The starting design, an 80-residue minibinder, sat with its second strand paired against a strand of its target, a DUF1840 domain-containing protein from Betaproteobacteria. Its second helix lay across the target's strands, while its first and third strands reached a target loop and the adjoining helix. Nothing was assayed: the structures and all effects on binding were predicted by a model.

Target sequence: MLITFKSATNADLIMHEKSGKEILLLLGKNPDEARGIITVEQLPGAVATLQQATAAEKASSSETATSPSETEPDDEPPVSLAQRAAPFIDMLERAIKAGNPVLWGV

Starting binder: GIFIRQTFNSIEDVLKVIENLIENVDKRLPEYVYLREDDEIKEYKVYIVYEGYDDEEVKKEMRRELRKLYRRFLIKLLNK

Each variant was compared with the template, meaning the best design so far. All mutations were in the binder.

The first variant combined L35H and V58W. Leu35, in the second strand, made a backbone hydrogen bond with target Asp12, and Val58, in the second helix, rested against target Leu2 and His16. The pair greatly weakened predicted affinity. His35 lost that bond and touched target Ala11, while Trp58 additionally reached target Met1. Either ring may have fitted poorly, but their effects could not be separated.

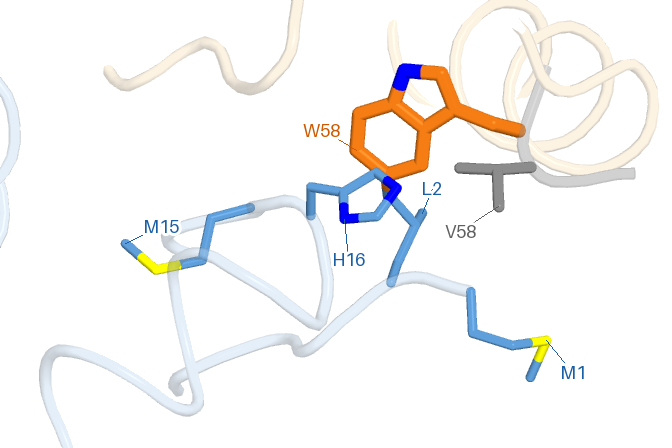
V58W beside target Met1, Leu2 and His16, with the old side chain gray, the new one orange and target residues blue. In every panel, a dashed line is a polar contact in that particular model; some don't hold up in repeat predictions, and the text doesn't count them.

E31D shortened Glu31, which paired its backbone with target His16 and hydrogen-bonded to target Ser19. On this prediction, binding would be little different. Asp31 kept the backbone pairing and binder Glu51 took over the bond to Ser19, perhaps compensating.

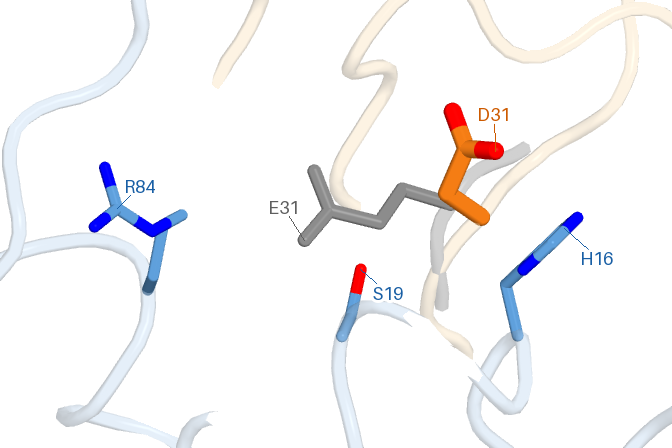
E31D near target His16, Ser19 and Arg84.

R36G removed a second-strand arginine that touched target Ala11 and formed a salt bridge with target Asp90, but also lay against target Arg94. Bearing this mutation, the binder was predicted to bind more strongly, and it became the template. Gly36 made scarcely any contact, and the backbone bond of binder Leu35 shifted from target Asp12 to Asn10. Relief of repulsion between the arginines probably outweighed the lost bridge.

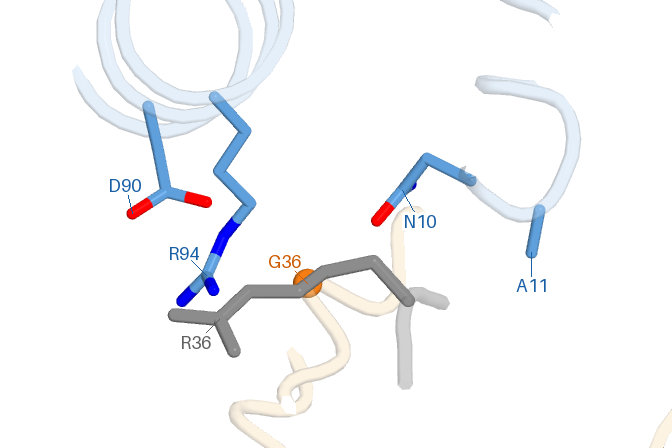
R36G among target Asn10, Ala11, Asp90 and Arg94.

L35V altered the leucine whose backbone now bonded to target Asn10. Engineered into the template, it preserved modelled binding. Val35 lost that bond and only grazed target Ala11, suggesting that leucine was not essential.

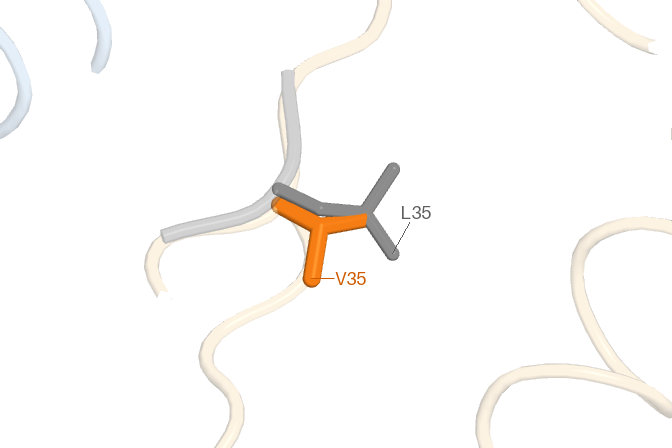
L35V, with no target residue close enough to be drawn.

E31S and K45T came together. Glu31 bonded to target His16 and Ser19, and Lys45, in the third strand, lay near target Arg94. The pair improved predicted affinity and was carried forward. Ser31 kept the backbone pairing, binder Glu51 and Tyr53 gained bonds to target Ser19, and Thr45 hardly touched Arg94. Reduced repulsion or the rearranged hydrogen bonds could have been responsible.

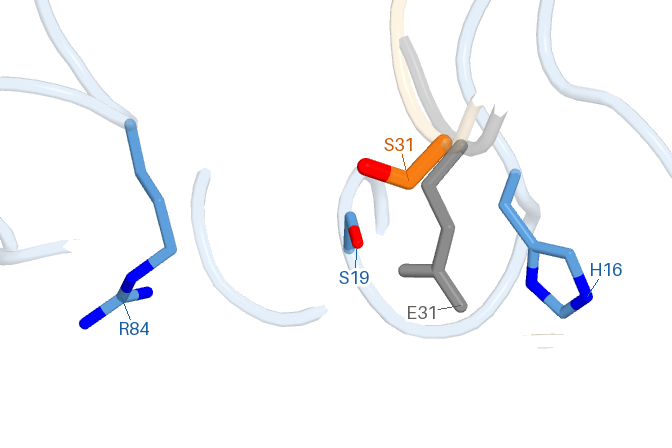
E31S near target His16, Ser19 and Arg84.

S31D put an acid in place of the serine paired with target His16. On this prediction, binding would be weaker. Asp31 bonded to target Ser19, while binder Glu51 and Tyr53 lost their bonds to it. Since aspartate and glutamate had performed alike, a small neutral residue seemed to suit this spot better than either acid.

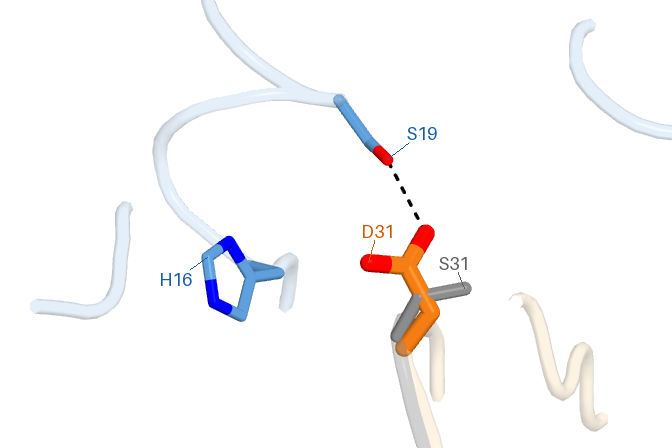
S31D beside target His16 and Ser19.

F3L replaced the first-strand phenylalanine lying against target Gln83 and Ala86. With this mutation, the binder was expected to bind less strongly. Leu3 retained only Gln83, so the broader ring probably covered the target helix better.

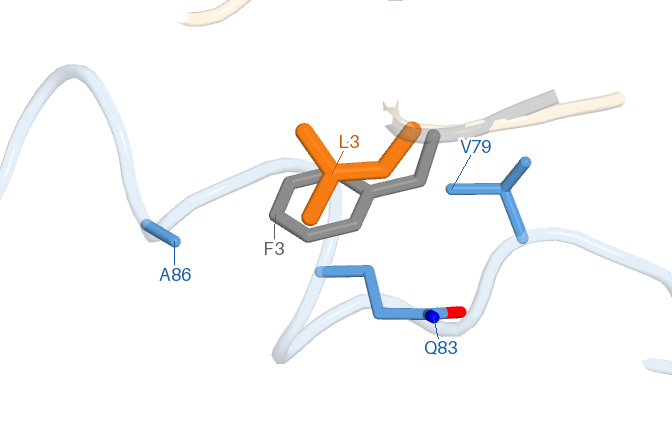
F3L near target Val79, Gln83 and Ala86.

Y32T exchanged a second-strand tyrosine that contacted target Met15, Ser19, Arg84 and Pro87 and bonded to the Arg84 backbone. The mutation tightened computed binding and joined the template. Thr32 touched only Pro87, while binder Tyr47 gained a hydrogen bond to target Asp90. The contacts did not readily explain the gain; threonine's preference for strands, or reduced crowding, may have contributed.

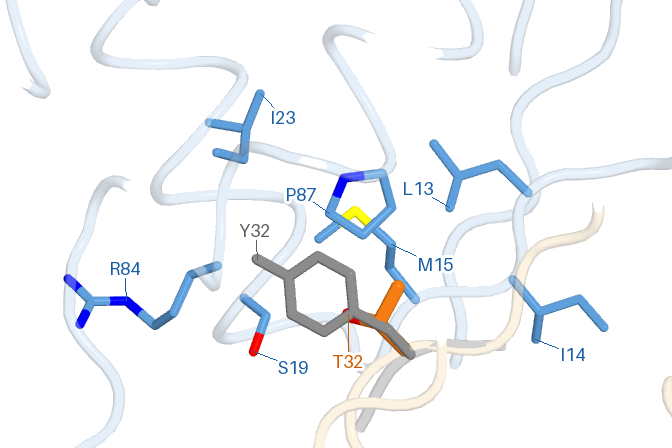
Y32T among target Met15, Ser19, Arg84 and Pro87.

Y34F removed the hydroxyl of Tyr34, which nestled against target Leu13, Pro87, Asp90 and Met91 and hydrogen-bonded to target Asn10, Asp90 and the Met91 backbone. Predicted affinity stayed much as it was. Phe34 kept the packing without those bonds, implying that the hydroxyl added little.

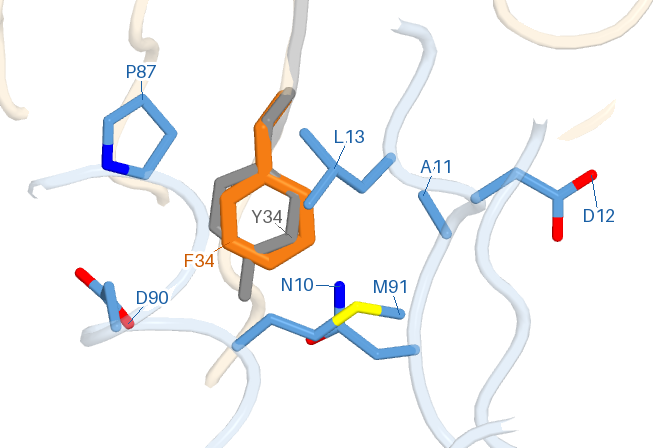
Y34F against target Leu13, Pro87, Asp90 and Met91.

R28K and Y34R changed the same tyrosine along with a loop arginine salt-bridged to target Glu76. By the model, the pair would make little difference to binding. Lys28 lost the bridge, whereas Arg34 formed one with target Asp90, close to the like-charged target Arg94, and kept much of the packing. Gains and losses may have cancelled.

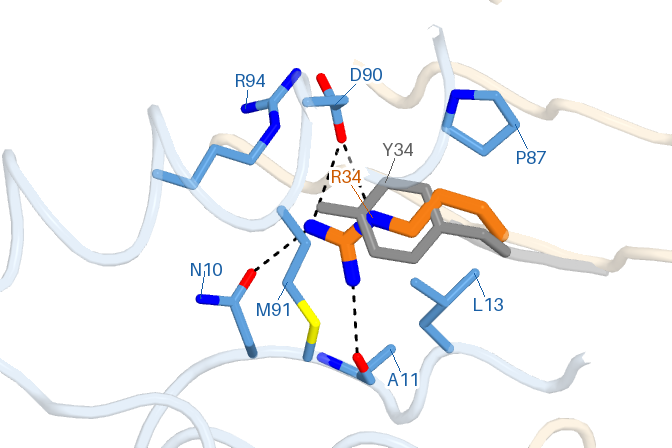
Y34R among target Leu13, Pro87, Asp90 and Arg94.

D13G replaced a first-helix aspartate that had no lasting contact with the target. The resulting binder had about the same predicted strength. Gly13 likewise made no contact, consistent with a position outside the interface.

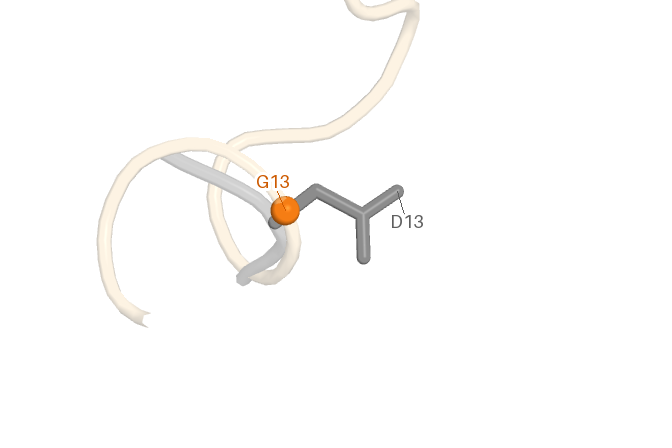
D13G, with no target residue within drawing range.

L35A and D38S trimmed Leu35, backbone-bonded to target Asn10, and Asp38, which only brushed target Arg94. Introduced into the template, they preserved predicted binding. Ala35 lost its bond while Ser38 gained one to Arg94, possibly an even exchange.

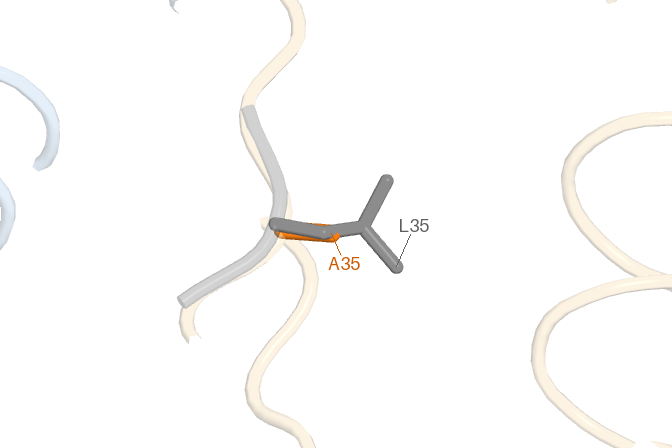
L35A, with no target residue near enough to appear.

Y50R changed a third-strand tyrosine in marginal contact with target Val79. Computed affinity was essentially unaltered. Arg50 stayed equally peripheral, which probably explained the tolerance.

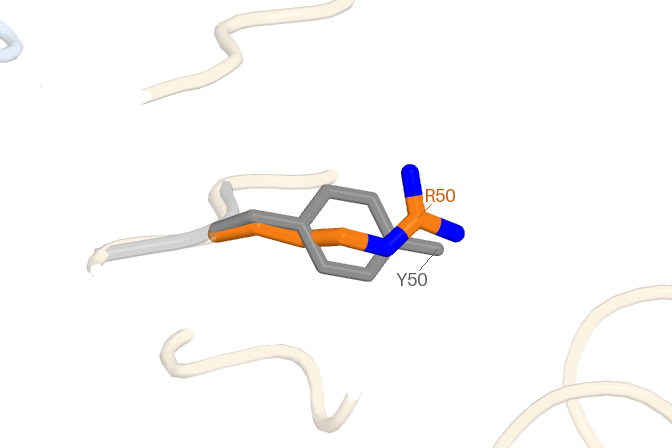
Y50R, without any target residue close enough to show.

I2M and E51Y replaced first-strand Ile2, which leaned on target Glu76, and loop residue Glu51, which bonded to target Ser19 and salt-bridged target Arg84. On this prediction, binding would hardly change. Met2 made only glancing contact, while Tyr51 lay against target Glu72, Val79 and Arg84 and hydrogen-bonded to that arginine. New packing may have offset the lost charge pair.

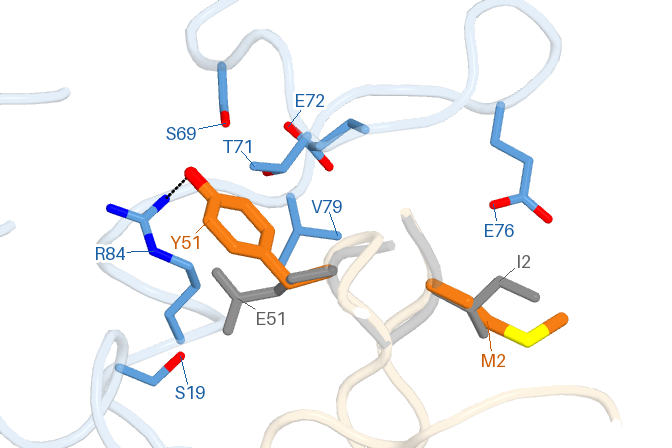
E51Y and I2M near target Ser19, Glu72, Glu76, Val79 and Arg84.

E37D shortened second-strand Glu37, which bonded through its backbone to target Asn10 and Arg94 and through its side chain to the target Ala11 backbone. Bearing it, the binder was modelled to bind about as strongly. Asp37 kept only the Arg94 bond, but binder Arg72 gained bonds to the backbone of target Thr9 and Asn10, perhaps making up the difference.

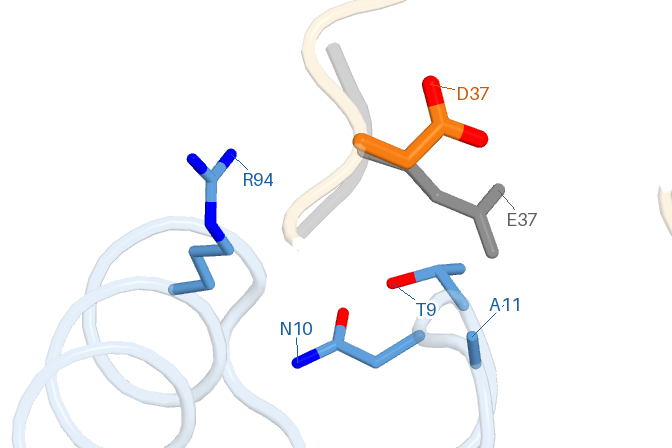
E37D beside target Thr9, Asn10, Ala11 and Arg94.

F3E substituted an acid for the ring resting on target Gln83 and Ala86. Placed in the template, it loosened predicted binding. Like leucine, Glu3 lost Ala86, again suggesting that this patch favored a broad nonpolar face.

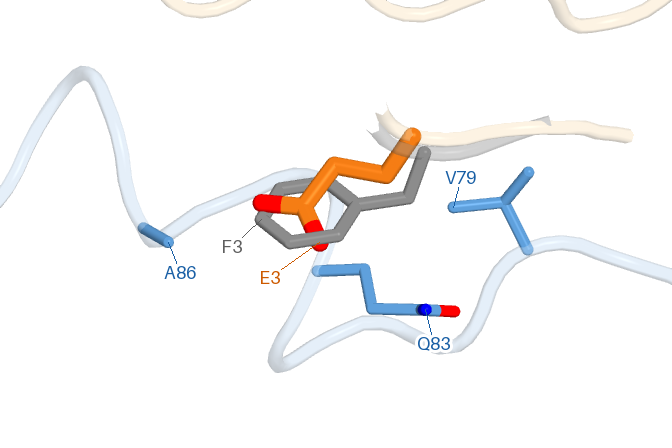
F3E near target Val79, Gln83 and Ala86.

R28K and L35K placed lysines at the salt bridge to target Glu76 and the backbone bond to target Asn10. Predicted affinity fell sharply. Both interactions disappeared, and binder Glu37 also let go of Asn10. Because R28K had been tolerated alongside Y34R, Lys35 was the likelier cause, although it was never tested alone.

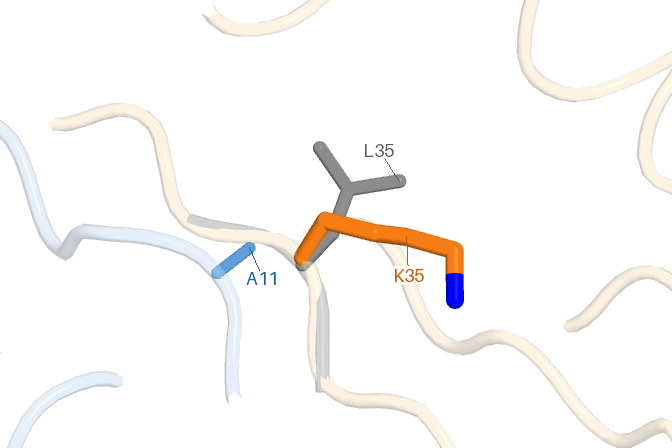
L35K beside target Ala11.

G1R and V49F enlarged Gly1, backbone-bonded to target Pro77, and third-strand Val49, which touched target Val79. On this prediction, binding would be far weaker. Arg1 lost the bond, Phe49 met target Arg84 instead, and binder Ile2 and Arg28 parted from target Glu76. Added bulk at either site may have dislodged the target loop.

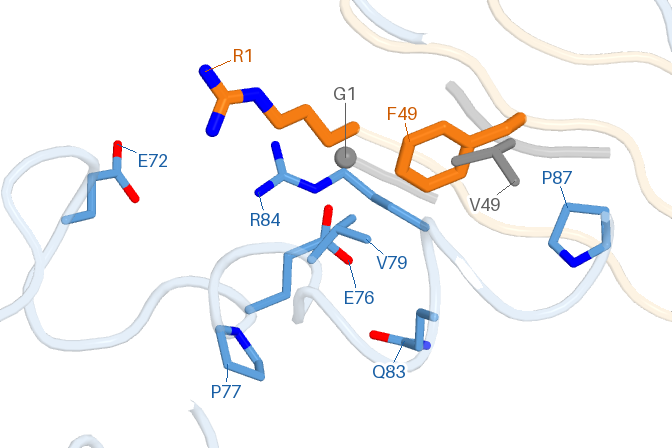
G1R and V49F among target Glu76, Pro77, Val79 and Arg84.

V33Y and E61Y changed Val33, backbone-paired with target Ile14, and second-helix Glu61, which lay against target Met1 and Leu2. With both mutations, the binder was predicted to bind less strongly. The tyrosines kept those contacts. Binder Tyr34 lost its hydrogen bonds, but that loss had been tolerated elsewhere, so the contacts left the decline unexplained.

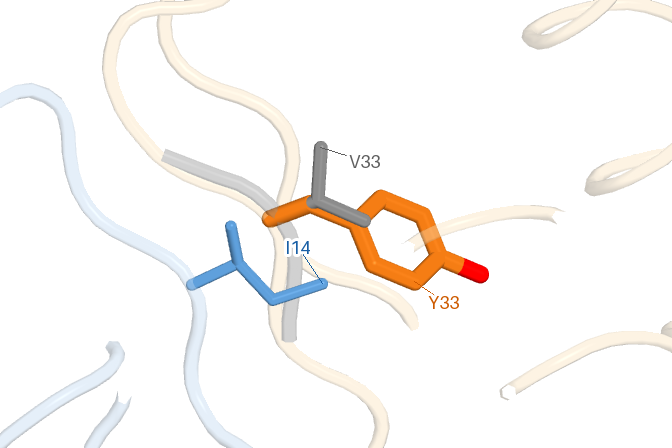
V33Y beside target Ile14.

The best design of the series carried E31S, Y32T, R36G and K45T. Its predicted binding was far better than that of the start, and its interface was modelled with confidence.

Final binder: GIFIRQTFNSIEDVLKVIENLIENVDKRLPSTVYLGEDDEIKEYTVYIVYEGYDDEEVKKEMRRELRKLYRRFLIKLLNK

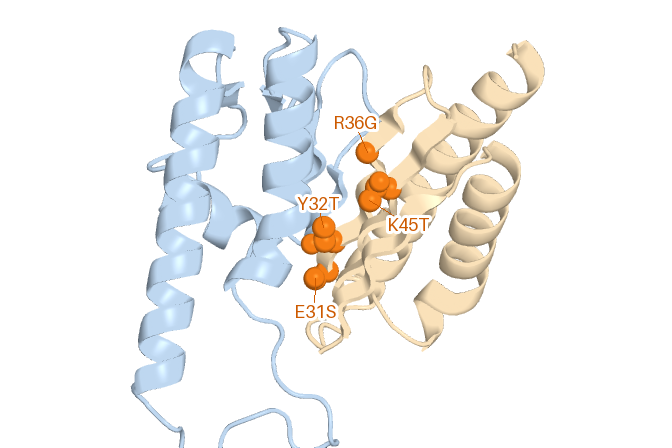
The final complex, with the target pale blue, the binder pale orange and side chains that differ from the start as orange spheres.

Overall, the predictions favored a binder strand paired through positions 31 and 33 with target His16 and Ile14, flanked by a helix covering target Leu2 and Ile14. They preferred small neutral side chains at binder positions 31 and 32, phenylalanine at 3 against target Gln83 and Ala86, and glycine over arginine at 36, beside target Arg94. A neutral residue at 45 may also have helped. Binder position 34 accepted tyrosine, phenylalanine or, alongside R28K, arginine, each large enough to reach target Leu13, Pro87 and Met91, while 35 accepted leucine or smaller aliphatic residues.

The predictions argued against acids at binder positions 3 and 31 and leucine at 3. On the less certain evidence of paired mutations, they also disfavored histidine or lysine at 35 and bulky replacements at 1, 33, 49, 58 and 61.